Nanobody substitutions against an archaeal heavy-metal-associated domain

A loop lysine stood out in the binding site on the heavy-metal-associated domain-containing protein from a Nitrososphaerales archaeon: all three CDRs of the starting nanobody reached it. All structures here were modeled, so every effect on binding is a prediction rather than a measurement.

Target sequence: MVDLKEKQRIRVRIVGMDCYSCSLLLDRTLRRVKGIERVRVNYVLDTVFVEFDPSIISENDILQMIKKKTGYDAFINH

Starting nanobody: QVQLVESGGGLVQAGGSLRLACIASGRTASIYAIAWFRQAPGKEREFVAAINWEGGNTYYGESVKGRFTISRDNAKNTVYLQMNRLKPEDTAVYFCAALLLKDVDESDESEYLFWGQGTQVTVSS

Residues were numbered sequentially along each chain, without an antibody scheme. The lysine, target K34, hydrogen-bonded to the backbones of binder A29, I31 and L100 and formed a salt bridge with binder E54. CDR1 also lay against the target's P54 to S58 loop, while CDR3 covered a helical surface that included target T29, R32, Q64, M65, K68 and K69. Each design was compared with its parent, the best design up to that point.

1. K102R+E111Y changed CDR3 in two places. Binder K102 had rested against target R32, their backbones hydrogen-bonded, and E111 had formed a salt bridge with target K69. Predicted binding was improved, and this design became the parent. R102 kept the lysine's contacts, Y111 only grazed K69, and binder R27 gained contact with target I56. The salt bridge was apparently dispensable, but neither substitution could be credited separately.

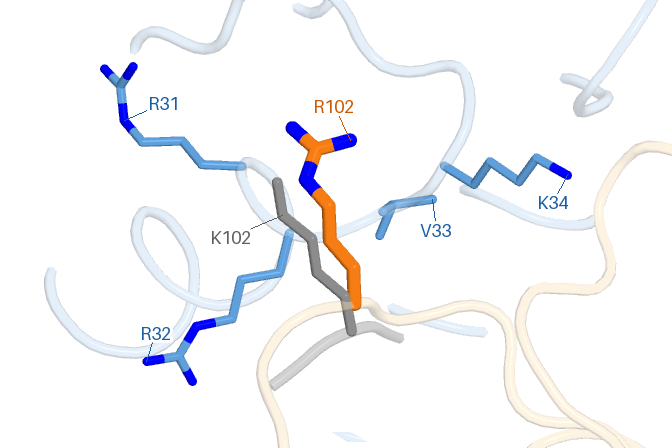
K102R is shown with the old side chain in gray, the new one in orange, and target R31, R32, V33 and K34 in blue. Only one of the repeated predictions is pictured each time, with dashes for its possible hydrogen bonds; the text follows the consensus of the predictions, so the two can differ.

2. R27Y replaced a CDR1 arginine that had hydrogen-bonded to the backbone of target P54 and lain along I56, I57 and S58. The design scored far below the parent and was dropped. It could not be placed reliably on the target, so the tyrosine's contacts were unknown. Arginine's long, flexible hydrogen-bond donor may have suited this loop better than a rigid ring.

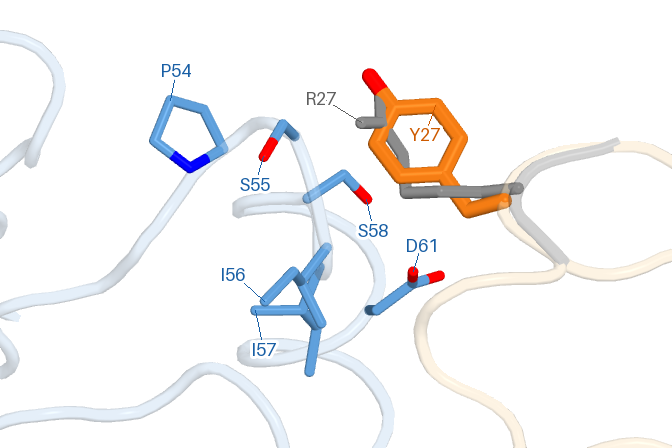
R27Y is shown beside target P54 to S58 and D61.

3. R102Q+F114M altered the arginine paired with the backbone of target R32 and a phenylalanine at the fringe of target D61 and Q64. This was a poorer predicted binder, and neither substitution was kept. The modeled pose was too uncertain to interpret. Losing either the positive charge or the aromatic ring could have been responsible.

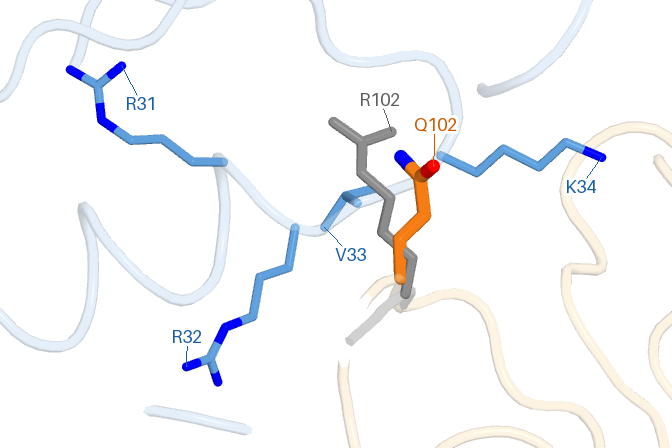
R102Q is shown with target R31, R32, V33 and K34.

4. I31Y put an aromatic ring at a CDR1 position whose backbone had hydrogen-bonded to target K34. Predicted binding was reduced, so I31 stayed. No dependable pose emerged. Since the isoleucine's contact had been through its backbone, the larger side chain may have acted indirectly, by disturbing the shape of CDR1.

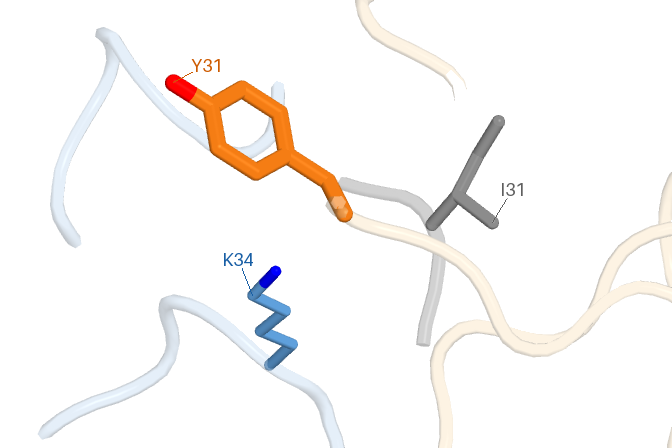
I31Y, laid onto the parent's pose, is shown near target K34.

5. F114W enlarged the CDR3 ring that had only brushed target D61 and Q64. The design was predicted to bind better and became the parent. W114 made similarly marginal contact with the same residues, so the contacts did not explain the gain. The broader indole may have covered this edge of the helix more fully.

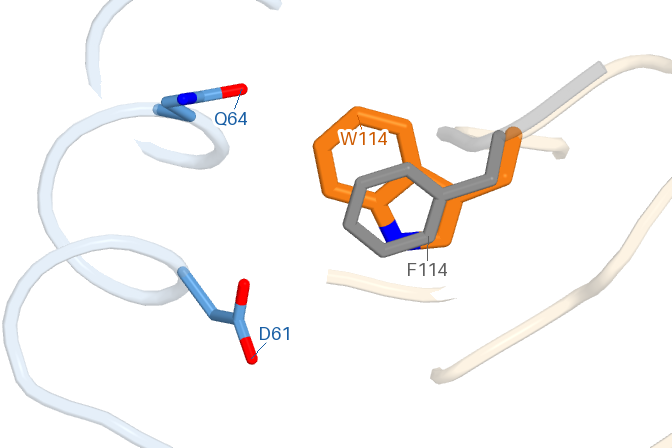
F114W is shown beside target D61 and Q64.

6. L113F changed the neighboring leucine, which had leaned on target K68. It scored above the parent and was carried forward. F113 reached target T29, M65, K68 and K69, and binder W114 settled against target D61 and K68, although binder R27 lost contact with target I56. The ring probably helped by spanning two helices, where methionine and the hydrocarbon stems of the lysines offered a nonpolar surface.

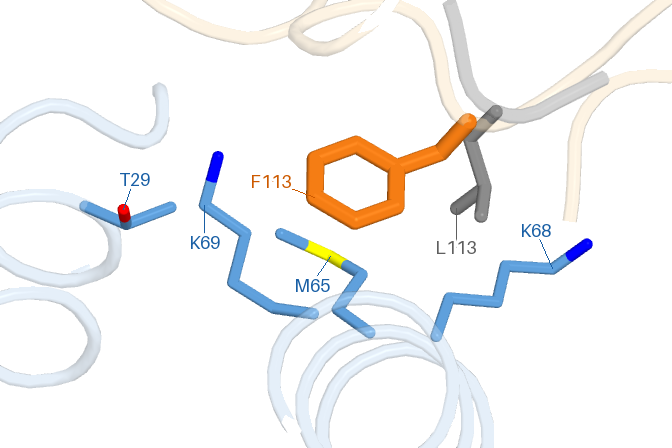
L113F is shown among target T29, M65, K68 and K69.

7. R27Y was made in the current parent, where the arginine had hydrogen-bonded to the backbone of target P54 and touched I57 and S58. The substitution was expected to reduce affinity and was set aside. Y27 lay against target I56, I57 and S58 but made no bond to P54. Together with design 2, this suggested that aromatic packing could not replace the arginine's hydrogen bond or its charge near target D61.

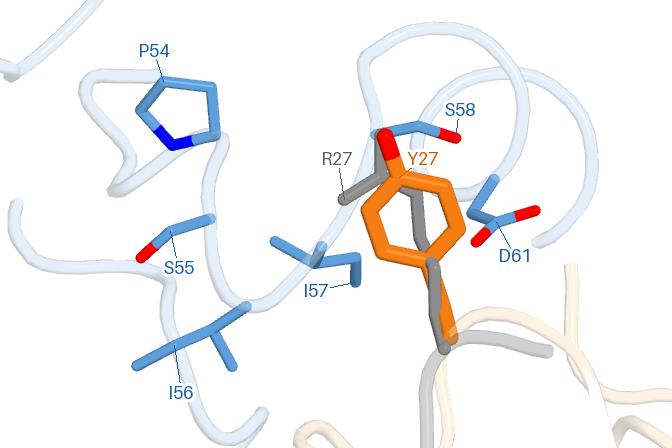
R27Y is shown along the target's P54 to S58 loop, with D61.

8. L101I moved the branch point of a CDR3 side chain that had fitted against target T29, R32 and V33. The design was predicted to bind worse, and L101 remained. Of those neighbors, I101 touched only R32. Branching next to the backbone probably left too little bulk farther out, where leucine had met T29 and V33.

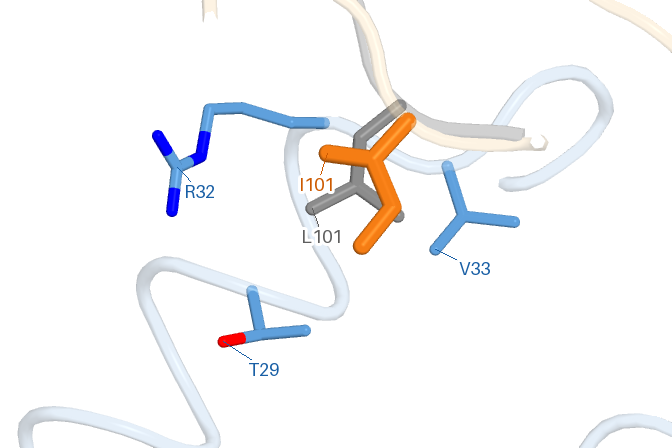
L101I is shown with target T29, R32 and V33.

9. W114F restored the starting residue where tryptophan had contacted target D61, Q64 and K68. Predicted binding was greatly reduced, and the parent stood. F114 touched target D61 and M65 instead. The backbone of binder F113 gained a hydrogen bond to K68, but binder Q1 and I31 lost their backbone bonds to target D61 and K34, respectively. The smaller ring seemed to cover less of the helix and to shift how the nanobody sat.

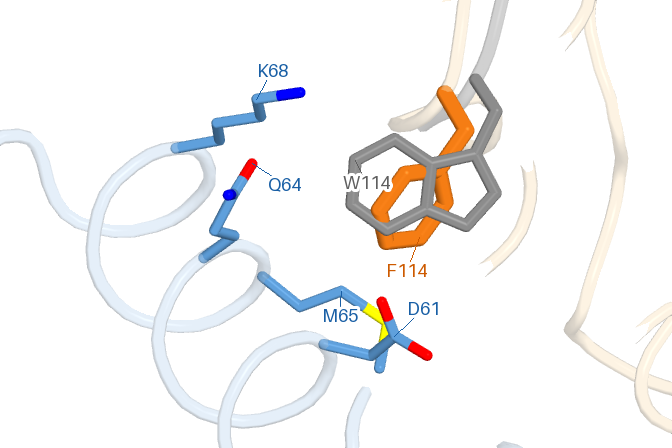
W114F is shown with target D61, Q64, M65 and K68.

10. L100I changed a CDR3 residue whose contact in the parent had been a main-chain hydrogen bond with target K34. This better predicted binder became the parent. I100 kept that bond and added side-chain contact with target M65. Binder Y32 now touched K34 and the F113 backbone bonded to target K68, while binder I31 lost its bond to K34 and W114 its contact with K68. Isoleucine's preference for an extended backbone may have steadied the pairing with the target loop.

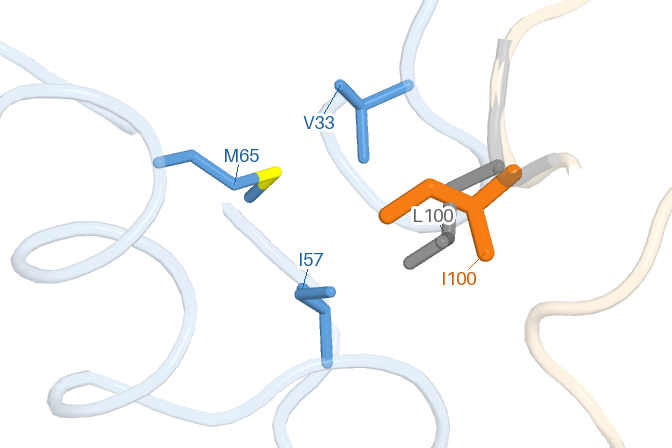
L100I is shown near target V33, I57 and M65.

11. W114F was made alongside I100, in a parent whose tryptophan had rested on target D61 and Q64. The design scored far below that parent, so W114 was retained. F114 reached only D61, and contact with target T29 passed from binder F113 to L101. Both reversions lost the ring's packing against Q64, which suggested that spanning D61 and Q64 mattered more than reaching target K68.

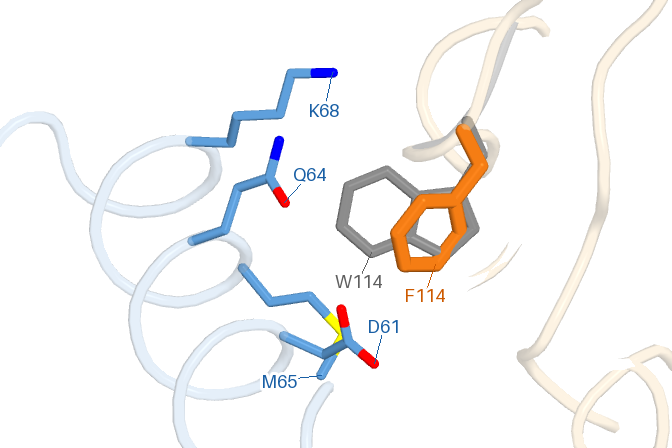
W114F is shown against target D61, Q64, M65 and K68.

12. I100F introduced a ring where isoleucine had touched target M65 and paired with the K34 backbone. Predicted binding was essentially unchanged, and the parent kept I100. F100 preserved both interactions. In CDR1, R27 regained contact with target I56, S30 exchanged packing on I56 for hydrogen bonds to its backbone, and Y32 left target K34. There was evidently room for a ring, and the CDR1 gains and losses may have canceled.

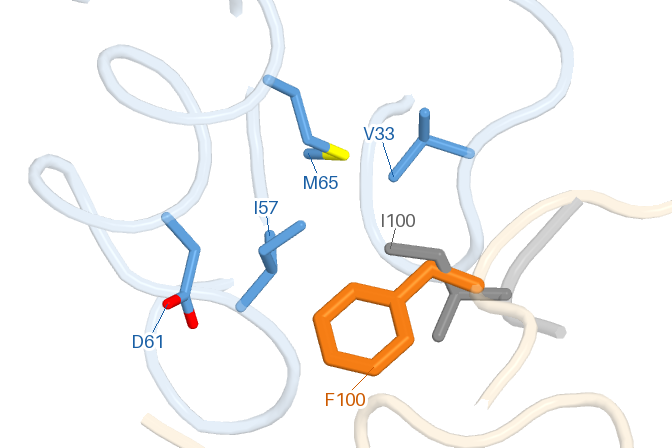
I100F is shown with target V33, I57, D61 and M65.

13. S30D placed a negative charge at a CDR1 serine that had sat against target I56. The result was a much poorer predicted binder and was discarded. Modeling gave no trustworthy arrangement of the complex. One plausible cause was the cost of stripping water from a carboxylate beside a nonpolar side chain, a cost that a small neutral serine largely avoided.

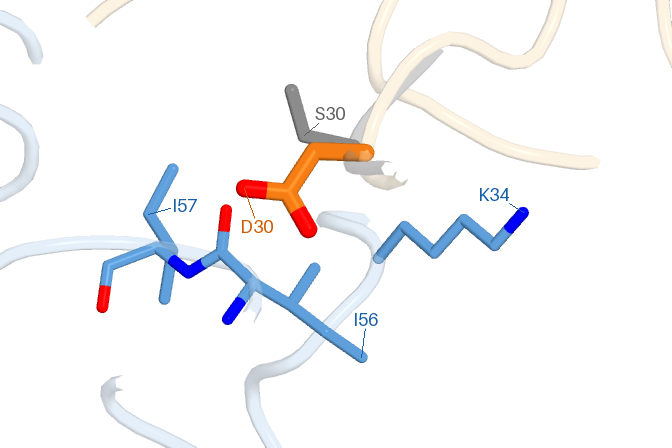
S30D, laid onto the parent's pose, is shown near target K34, I56 and I57.

14. I100M substituted an unbranched chain for the isoleucine that had met target M65 and the K34 backbone. It scored below the parent and was not kept. M100 retained both interactions, while binder I31 regained its bond to K34 and Y32 lost contact with that lysine. Touching M65 was therefore not sufficient. The contacts gave no clear explanation, though methionine's flexibility may have made it costlier to fix in place than isoleucine or phenylalanine.

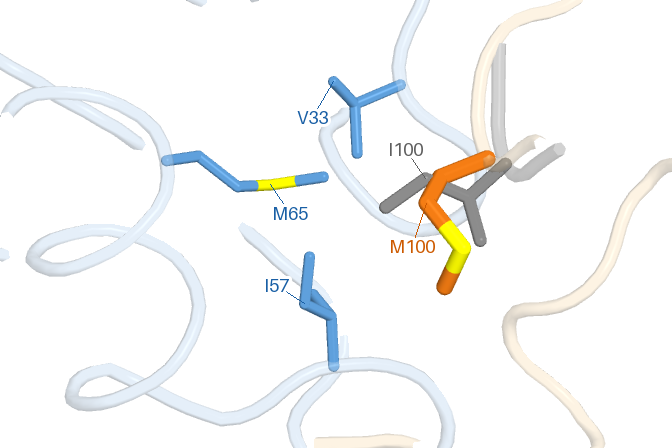
I100M is shown beside target V33, I57 and M65.

15. Y32V shortened a CDR1 side chain that had lain against target K34. The substitution was expected to enhance affinity and joined the parent. V32 still touched K34, and binder R102 lost its packing against target R32 while keeping the backbone bond. No new contact accounted for the gain. A compact valine may simply have accommodated the lysine with less crowding.

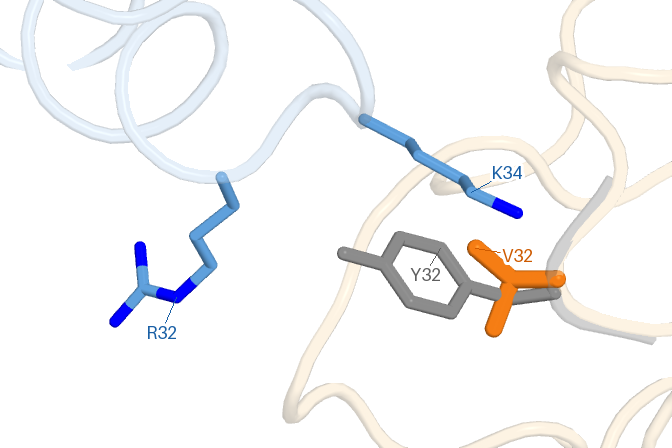
Binder Y32V is shown with target R32 and K34.

16. L101K put a charged side chain where leucine had nestled against target R32 and V33. Predicted binding was sharply reduced, leaving the parent in place. K101 hydrogen-bonded to the backbones of target R28, T29 and R31 and still touched R32, but lost V33. Binder F113 gave up target T29 and picked up Q64. The new bonds probably could not repay the lost nonpolar packing and the placement of a positive charge among arginines.

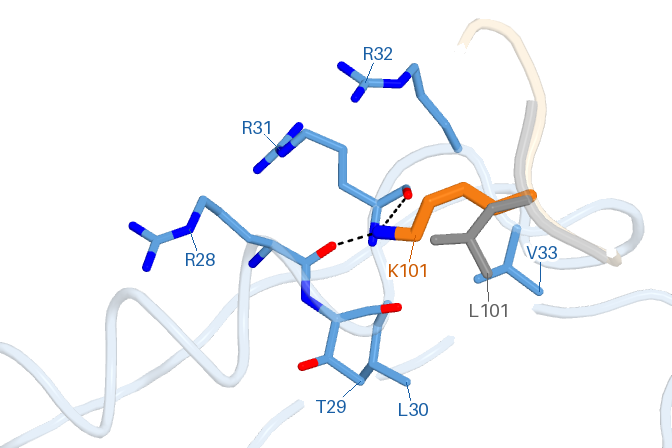
L101K is shown with the target segment from R28 to V33.

17. S110T added a methyl group to a CDR3 serine that had made only glancing contact with target K69. The design scored about level with the parent, which retained S110. T110 remained just as peripheral, so the extra methyl probably had little to interact with.

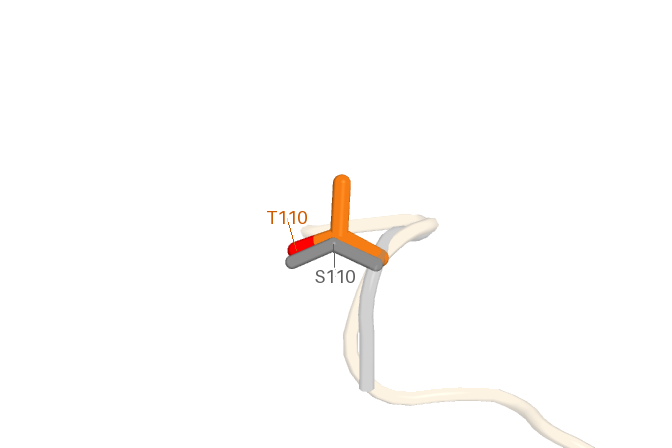
S110T is shown with no target residue close enough to be drawn.

18. L101F+F113L swapped two CDR3 side chains. L101 had touched target R32 and V33, and F113 had spanned target T29, M65, K68 and K69. The design was predicted to bind far worse and was not adopted. F101 reached target T29, R32, V33, M65 and K69, whereas L113 kept only M65 and the backbone bond to K68. Binder I100 lost M65, and binder E54 gained a salt bridge with target K34. The ring at 101 may have displaced its neighbors, but design 6 had already favored phenylalanine over leucine at 113, so the effect of L101F alone remained unknown.

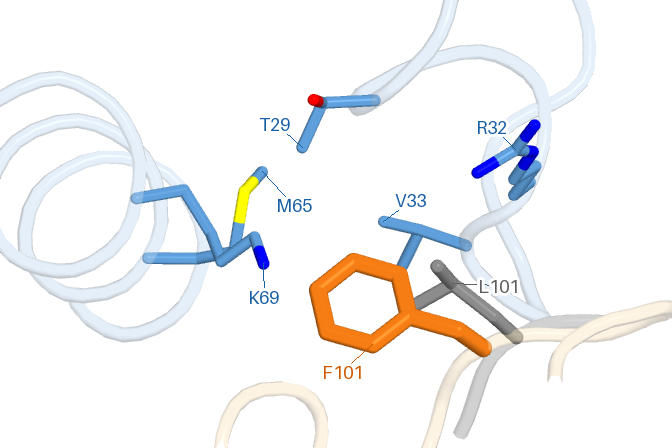
L101F is shown among target T29, R32, V33, M65 and K69.

Design 15 was the best overall, carrying Y32V+L100I+K102R+E111Y+L113F+F114W. It was predicted to bind far better than the starting nanobody, and its interface was modeled with confidence.

Final nanobody: QVQLVESGGGLVQAGGSLRLACIASGRTASIVAIAWFRQAPGKEREFVAAINWEGGNTYYGESVKGRFTISRDNAKNTVYLQMNRLKPEDTAVYFCAALILRDVDESDESYYFWWGQGTQVTVSS

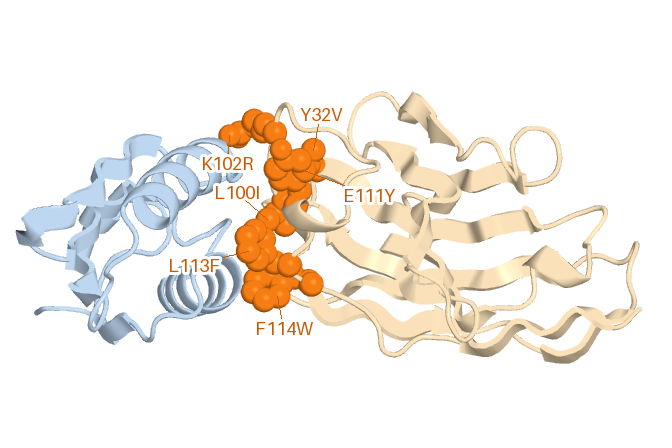
The whole final complex is shown with the target in pale blue, the binder in pale orange, and side chains that differ from the start as orange spheres.

The predictions favored a binder that paired its CDR3 backbone with the target around K34 and laid aromatic rings on the adjacent helices. Binder positions 100 and 102 supplied the main-chain bonds to target K34 and R32. Isoleucine or phenylalanine suited 100, and leucine suited 101, against target R32 and V33. Arginine at 102 was favored only in paired substitutions. Phenylalanine at 113 bridged target T29, M65, K68 and K69, while tryptophan at 114 covered target D61 and Q64 and was preferred to phenylalanine in every background tried.

In CDR1, the predictions favored arginine at 27, which in the final model bonded to the target's P54 backbone and formed a salt bridge with D61. They also favored a small neutral residue at 30 beside target I56, isoleucine at 31, and a compact valine at 32 against target K34. They argued against tyrosine at 27 or 31, methionine at 100, isoleucine at 101, and smaller side chains at 113 or 114. Although the site was rich in charged residues, aspartate at 30 and lysine at 101 both carried large predicted penalties, so those nonpolar contacts appeared best served by uncharged side chains.